Designing an antibody against a bacterial Pleckstrin homology domain protein

The target is a Pleckstrin homology domain-containing protein from Actinomycetota: MATITLHDGILAVRFTRFEKLAGLVRDLAVPVSSIVAARVEPDGLRAVRGLRAPGLGLPFVRKIGTWRSRAGSSLVSVRRGQPALVLNLTGAKYRQVVVGLDDPASYVDRLQV

The starting antibody Fv, with VH and VL each numbered sequentially, is: VH: QVQLVQSGAEVKKPGSSVKVSCKASGGSINDFVISWVRQAPGQGLEWMGWILPKYDLTNYAQKFQGRVIITADESSNTAYMELNSLKSEDTAVYYCAKTEYKEIPITEPDESTPLDIWGQGTMVTVSS VL: DIVLTQTPLSLPVSLGDQASISCRSSQSLLHSNGYTYIHWYLQKPGQSPKLLIYKVSNRYSGVPDRFSGSGSGTDFTLKISRVEAEDLGVYFCSQSLPEMRFTFGAGTKLELK

Modelled complex:
Amino acid sequence: MATITLHDGILAVRFTRFEKLAGLVRDLAVPVSSIVAARVEPDGLRAVRGLRAPGLGLPFVRKIGTWRSRAGSSLVSVRRGQPALVLNLTGAKYRQVVVGLDDPASYVDRLQV
Amino acid sequence: QVQLVQSGAEVKKPGSSVKVSCKASGGSINDFVISWVRQAPGQGLEWMGWILPKYDLTNYAQKFQGRVIITADESSNTAYMELNSLKSEDTAVYYCAKTEYKEIPITEPDESTPLDIWGQGTMVTVSS
Amino acid sequence: DIVLTQTPLSLPVSLGDQASISCRSSQSLLHSNGYTYIHWYLQKPGQSPKLLIYKVSNRYSGVPDRFSGSGSGTDFTLKISRVEAEDLGVYFCSQSLPEMRFTFGAGTKLELK
Repeated sequence: MATITLHDGILAVRFTRFEKLAGLVRDLAVPVSSIVAARVEPDGLRAVRGLRAPGLGLPFVRKIGTWRSRAGSSLVSVRRGQPALVLNLTGAKYRQVVVGLDDPASYVDRLQV
Repeated sequence: QVQLVQSGAEVKKPGSSVKVSCKASGGSINDFVISWVRQAPGQGLEWMGWILPKYDLTNYAQKFQGRVIITADESSNTAYMELNSLKSEDTAVYYCAKTEYKEIPITEPDESTPLDIWGQGTMVTVSS
Repeated sequence: DIVLTQTPLSLPVSLGDQASISCRSSQSLLHSNGYTYIHWYLQKPGQSPKLLIYKVSNRYSGVPDRFSGSGSGTDFTLKISRVEAEDLGVYFCSQSLPEMRFTFGAGTKLELK
């Protein structure tokens, strides 16, 4: 399961080895000022929109990788039955991060966006 | 113990560039945020920017945006600051300094000690 | 940019005196995580700056207990209970909010009368 860290205004999204290989993704770090919105999506799989780049997209089971749209790219790691933290970004490689977590609401409270 | 050792003094002409190195020992540069701070003769401290080498993430002061490039080389454990289009007002001592970077869960306290170890400084003189 | 205004700019003292240095910021340095991001550095003649106090009142390792920091919001103070010869030099306040985009006060020169 991916993890979220925060240190001195730098937020990092850390992926497991499996997620990096299956999704062809790297860990991401952004300044907190790049986060323009943070919310909880109760069903993380439904939060993912756009066309999948090379990565993992098992329908109704699990999505790991990059989803592309006209608005930009989404960095995704979610699975069935898991709520997700959704971060909308500005000035970054990705316009959105969608990460399944056990308690995404606590992250929204800490970020105070 | 962690130490930051900088490259030697430089004398440069206006319009040229300078690249100052900052080599870390006693710790991995990937565990640090490396900041560059300068001090003109008889003046105060001016932050220029930082790099988090682990993610190749940089952040620049607006005054230096477009003129400064901060990089790092993990294999040599060294950070670099390049300042372009030098002017006489760029004459200063250039310091590197570190802040520990830890992967701390967002739910835990941030205990960082900002700019706790500094390099010895590199005098850069810009004269015609 | 957050502006830090130090007063006084020069502080003549006798050894054994109490010294007090003020730093005022143009906006609150209190982060939503509950920490206040103001720090104090001492630069002795011919040396690099050294960290004294971080996050208002925490003494850095090896800093004598005659140094103390206090304040909240926008107004901060560094006190030296009994000035010693090794305390002479220039004191800088600094802030690291947001995202370690440091700014520094102009400095206070602590010098013998």

None of these antibodies has been made or tested, so every structure and binding effect is a prediction.

1. VH L57, in CDR-H2, rests against target A29 and P31. If the starting design, our first reference, acquires L57S, which way does predicted binding move? Sharply downward. No reliable bound structure emerges, so there are no new contacts to inspect. Small, polar serine probably cannot cover this nonpolar stretch of strand as leucine does.

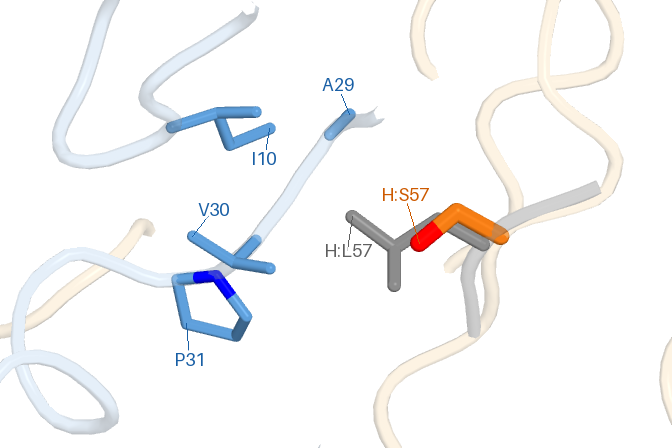
VH L57S, overlaid on the reference pose near target I10, A29, V30 and P31, with the old side chain gray, the new one orange and target residues blue. Each close-up shows one of several predicted models, with close polar atoms joined by dashes; the discussion ignores those that don't recur across predictions.

2. VH E100, in CDR-H3, only grazes target H7. What's the verdict on E100P? Favourable: predicted binding improves, and this variant becomes the reference. The backbone at VH 100 now hydrogen-bonds to H7. Since the side chain has so little contact, proline may help mainly by restricting the shape of this long loop.

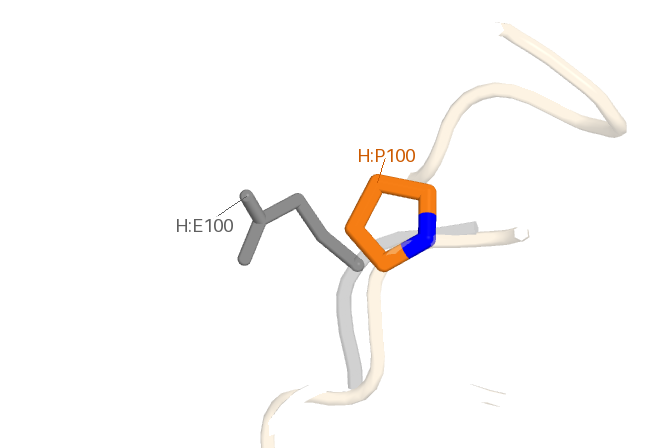
VH E100P, with no target residue near enough to be drawn.

3. VH Y101 lies against target H7, while VH D110 hydrogen-bonds to the backbone of target D8 despite their like charges. Do Y101Q and D110S together tend to improve or spoil binding? They are predicted to spoil it badly, leaving the antibody's position uncertain. Losing the aromatic ring or the carboxylate could be responsible; the pair cannot tell us which.

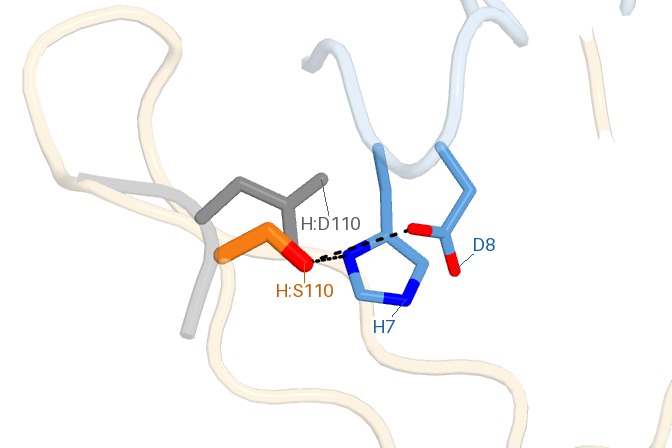
VH D110S beside target H7 and D8.

4. VH Y55, in CDR-H2, covers target D27, L28 and A29, and VH T99, in CDR-H3, brushes H7 and D8. Where does binding go if the reference takes on Y55M and T99V? Steeply down, in the prediction, with no dependable complex. Flexible methionine may be a poor replacement for a flat ring on the target's strand, though removing the threonine hydroxyl could also disturb CDR-H3.

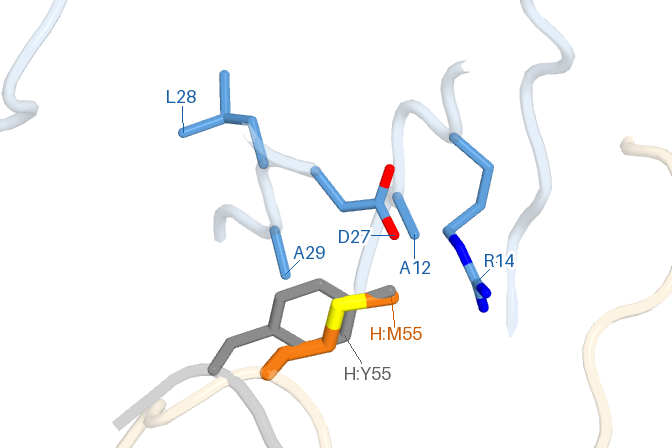
VH Y55M near target A12, R14, D27, L28 and A29.

5. VH I106 nestles among target L6, Y107, R110 and L111, its backbone hydrogen-bonding to R110. VH S112 touches target H7 and hydrogen-bonds to D8. What's the verdict on I106V with S112P? Favourable: modelled binding strengthens, and both changes enter the reference.

Valine gives up packing against R110 and L111 but reaches target I4 and pairs with its backbone, while proline hardly meets D8. Elsewhere, VH Y55 reaches target A12, the VH E108 backbone bonds to target R110, and VH D110 touches L6 and escapes the charge of D8. The loop seems to have settled differently, but this variant alone cannot assign the credit.

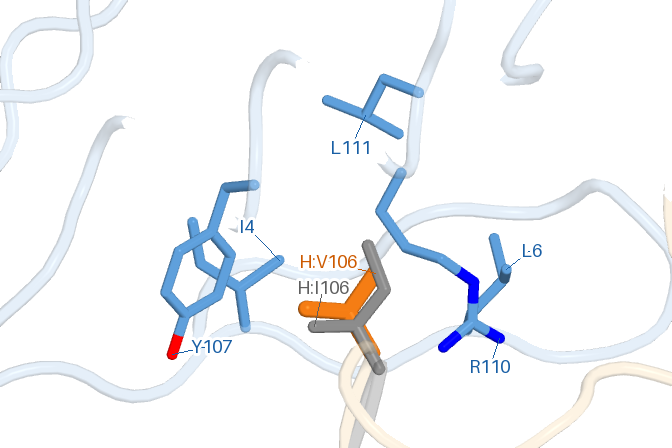
VH I106V among target I4, L6, Y107, R110 and L111.

6. VH P112 makes only glancing contact with target D8. Does going back with P112S help or hurt? It is predicted to hurt greatly, so proline stays. Serine recovers its hydrogen bond to D8, and VH E103 packs against target R14. However, the backbone bonds from VH V106 to target I4 and VH E108 to target R110 disappear, VH Y55 leaves A12, and VH D110 again approaches the like charge of D8. Proline probably holds the loop in a shape worth more than serine's hydrogen bond.

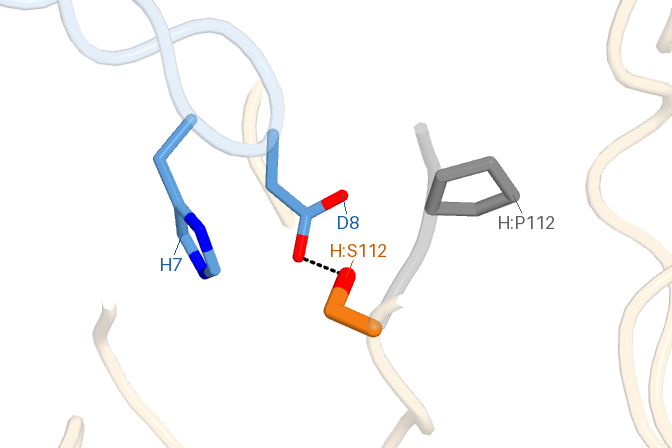
VH P112S near target H7 and D8, with the reference overlaid on the variant's pose.

7. VH L57 now contacts target I10, A29, V30 and P31, and VH P112 skims D8. Suppose the reference acquires L57N and P112H: which way does binding move? Far downward, most likely, and the model cannot place the antibody with confidence. Asparagine brings a polar amide to a nonpolar patch, and histidine lacks proline's backbone constraint. Either could suffice, given how serine fares at each position.

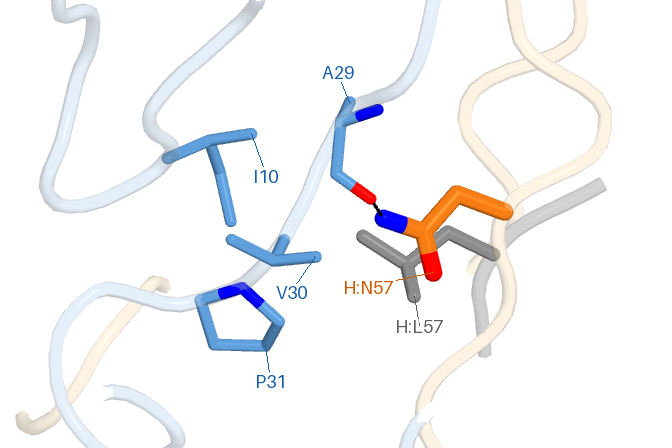
VH L57N facing target I10, A29, V30 and P31.

8. VL E99, in CDR-L3, touches target G9, I10, P31 and S33, hydrogen-bonding to the backbone of V32 and S33 and to the S33 side chain. VH Y101 still leans on H7. What's the verdict on VL E99T with VH Y101Q? Very unfavourable: predicted binding is much weaker, with no trustworthy pose. Glutamate appears to cap a short target helix, accepting bonds from exposed backbone NH groups that the shorter threonine may not reach. Yet Y101Q also appears in variant 3, so the blame remains unresolved.

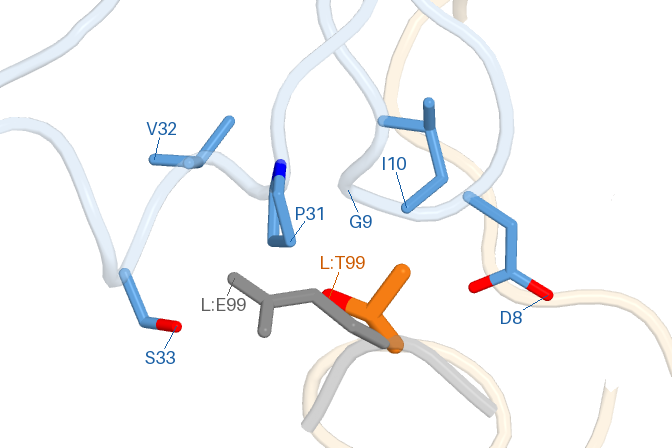
VL E99T, overlaid on the reference pose near target D8, G9, I10, P31, V32 and S33.

9. VH P112 sits at the fringe of target D8. Does the larger side chain of P112L improve or spoil binding? It is expected to spoil it severely. Leucine does pack against D8, and VH E103 against R14, but VH D110 loses its packing on D8 and VH T113 its packing on H7. Nonpolar bulk seems no substitute for proline's hold on the backbone.

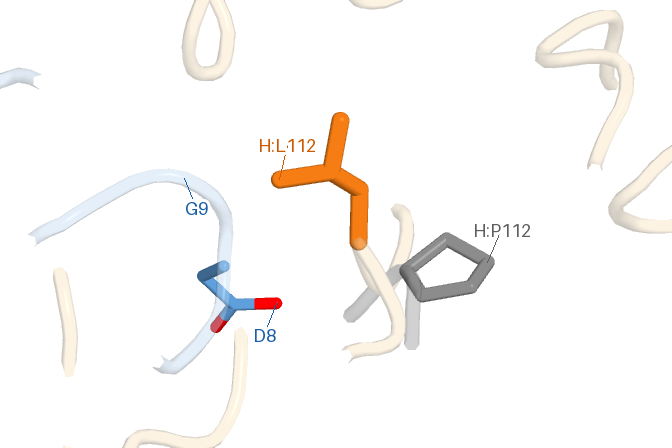
VH P112L beside target D8 and G9.

10. VH V106 touches target I4, L6 and Y107, with backbone hydrogen bonds to I4 and R110. If V106I restores the original residue, where does predicted binding go? Essentially nowhere, and the reference keeps valine. Isoleucine retains those contacts and adds target L111, while VH E103 packs against R14. This hydrophobic patch between strand and helix apparently accepts either branched residue, which points to proline as the source of the gain in variant 5.

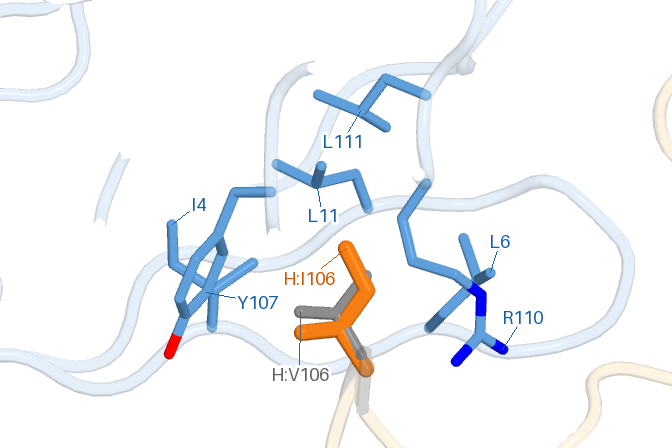
VH V106I among target I4, L6, L11, Y107, R110 and L111.

11. VH I104 meets target L6 through a backbone-to-backbone hydrogen bond, and VH V106 lies against I4, L6 and Y107. What's the verdict on I104K with V106I? Favourable: computed binding improves, and this variant is the new reference.

Lysine keeps the bond to L6, isoleucine extends its packing to target R110 and L111, and VH D110 slips off H7. Since V106I alone is neutral, lysine is the likelier contributor, perhaps in combination with it. The contacts do not explain why, although a charged side chain may suit a position left facing water.

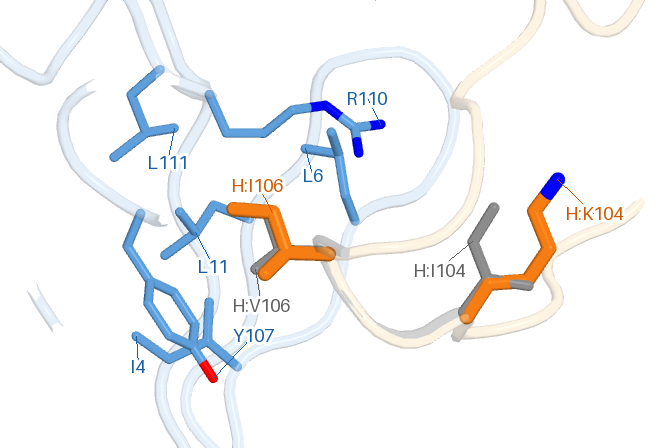
VH I104K and V106I near target I4, L6, L11, Y107, R110 and L111.

12. VH P112 remains just within reach of the acidic target D8. Would P112R tend to strengthen or weaken binding? The prediction is a large loss. Arginine packs against D8, forms a salt bridge with it and bonds to its backbone. Meanwhile, the backbone bonds from VH P100 to target H7 and VH K104 to target L6 break, VH Y55 leaves L28, and VH D110 nears the like charge of D8. An attractive local pairing seems to come at the cost of the whole loop's fit.

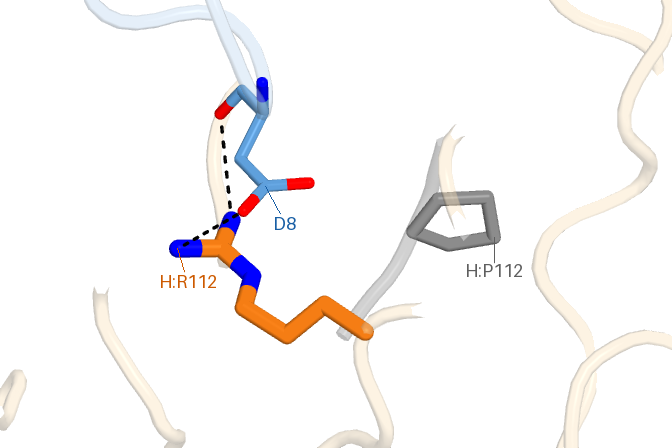
VH P112R beside target D8, with the reference overlaid on the variant's pose.

13. VH P100 hydrogen-bonds to target H7 through its backbone. If the reference reverts with P100E, which way does predicted binding move? Downward, so proline is retained. Glutamate makes the same backbone bond, and VH Y55 even gains a hydrogen bond to target R14. The contacts therefore do not account for the loss; loop stiffening remains a plausible explanation for proline's advantage.

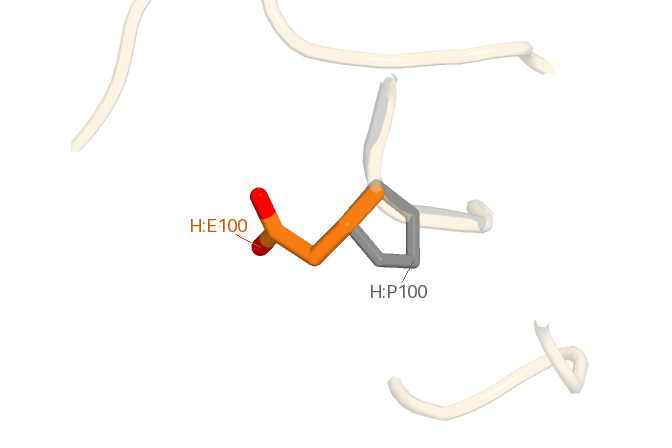
VH P100E, with no target residue within drawing range.

14. VH K104 and VH E108 use their backbones to bond to target L6 and R110, respectively. What's the verdict on K104W with E108L? Unfavourable, with weaker predicted binding. Both bonds survive, and neither new side chain gains any packing. Exchanging charged residues for hydrophobic ones may simply expose greasy surface, though the two effects cannot be separated.

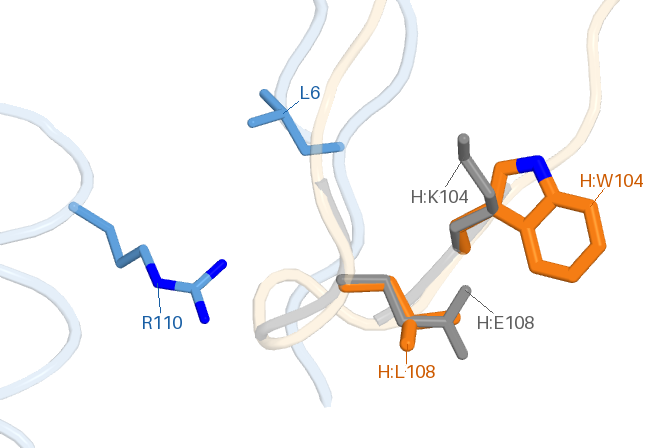
VH K104W and E108L near target L6 and R110.

15. VH E103 touches target T5 and forms a salt bridge with R14. VH D110 lies against target L6 and D8 and hydrogen-bonds to the backbone of D8 and G9. Do E103H and D110F improve or spoil binding? They are predicted to spoil it badly, and no convincing complex forms. Histidine removes the negative partner for R14, and bulky phenylalanine has no side-chain group to accept those hydrogen bonds. Either or both may matter.

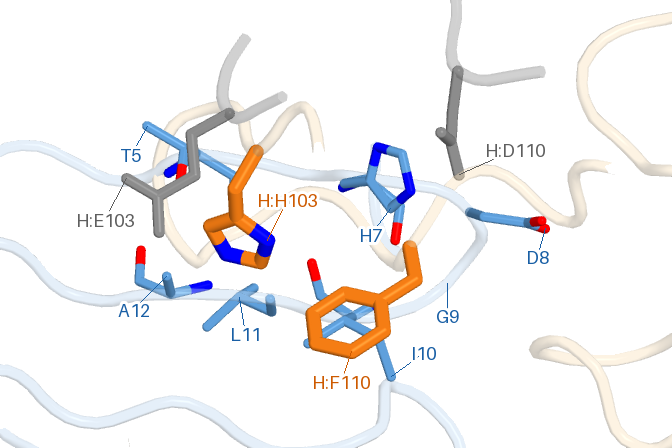
VH E103H and D110F, overlaid on the reference pose near target T5, H7, D8, G9, I10, L11 and A12.

The best design is variant 11, which carries VH E100P, I104K and S112P. It is predicted to bind far better than the start, with a confidently modelled interface.

Its sequence is: VH: QVQLVQSGAEVKKPGSSVKVSCKASGGSINDFVISWVRQAPGQGLEWMGWILPKYDLTNYAQKFQGRVIITADESSNTAYMELNSLKSEDTAVYYCAKTPYKEKPITEPDEPTPLDIWGQGTMVTVSS VL: DIVLTQTPLSLPVSLGDQASISCRSSQSLLHSNGYTYIHWYLQKPGQSPKLLIYKVSNRYSGVPDRFSGSGSGTDFTLKISRVEAEDLGVYFCSQSLPEMRFTFGAGTKLELK

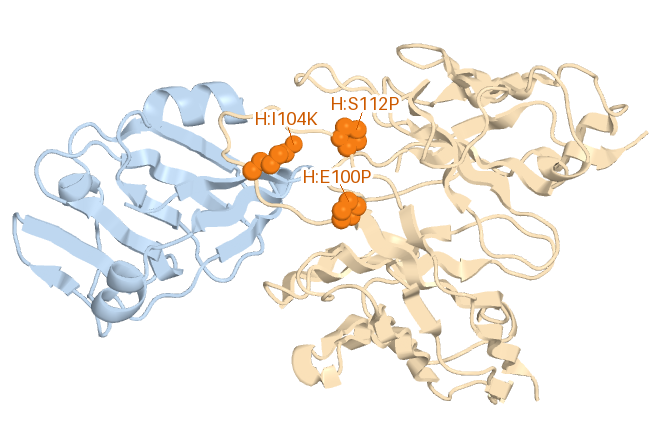
The final complex, with the target pale blue, the antibody pale orange and side chains that differ from the start as orange spheres.

What does this target want from a binder? The predictions favor a CDR-H3 whose backbone runs along the target's I4 to H7 strand, pairing through VH 104 and 106. They favor proline at VH 100 and especially VH 112, probably to hold that shape. VH 106 suits isoleucine or valine against target I4, L6 and Y107, and lysine appears useful at VH 104.

Around that loop, the predictions favor nonpolar leucine at VH 57 over target A29 to P31. The best model also keeps VH W50 and VL M100 on target I10, though neither is varied here. Support for the remaining contacts comes from paired changes: aromatic VH Y55 on D27 to A29 and VH Y101 on H7, plus acidic VH E103 at R14, VH D110 at the D8–G9 turn and VL E99 at V32 and S33.

The predictions argue against polar residues at VH 57, against making VH 104 and 108 both hydrophobic, and against trading the proline at VH 112 for a direct contact with D8, even a salt bridge.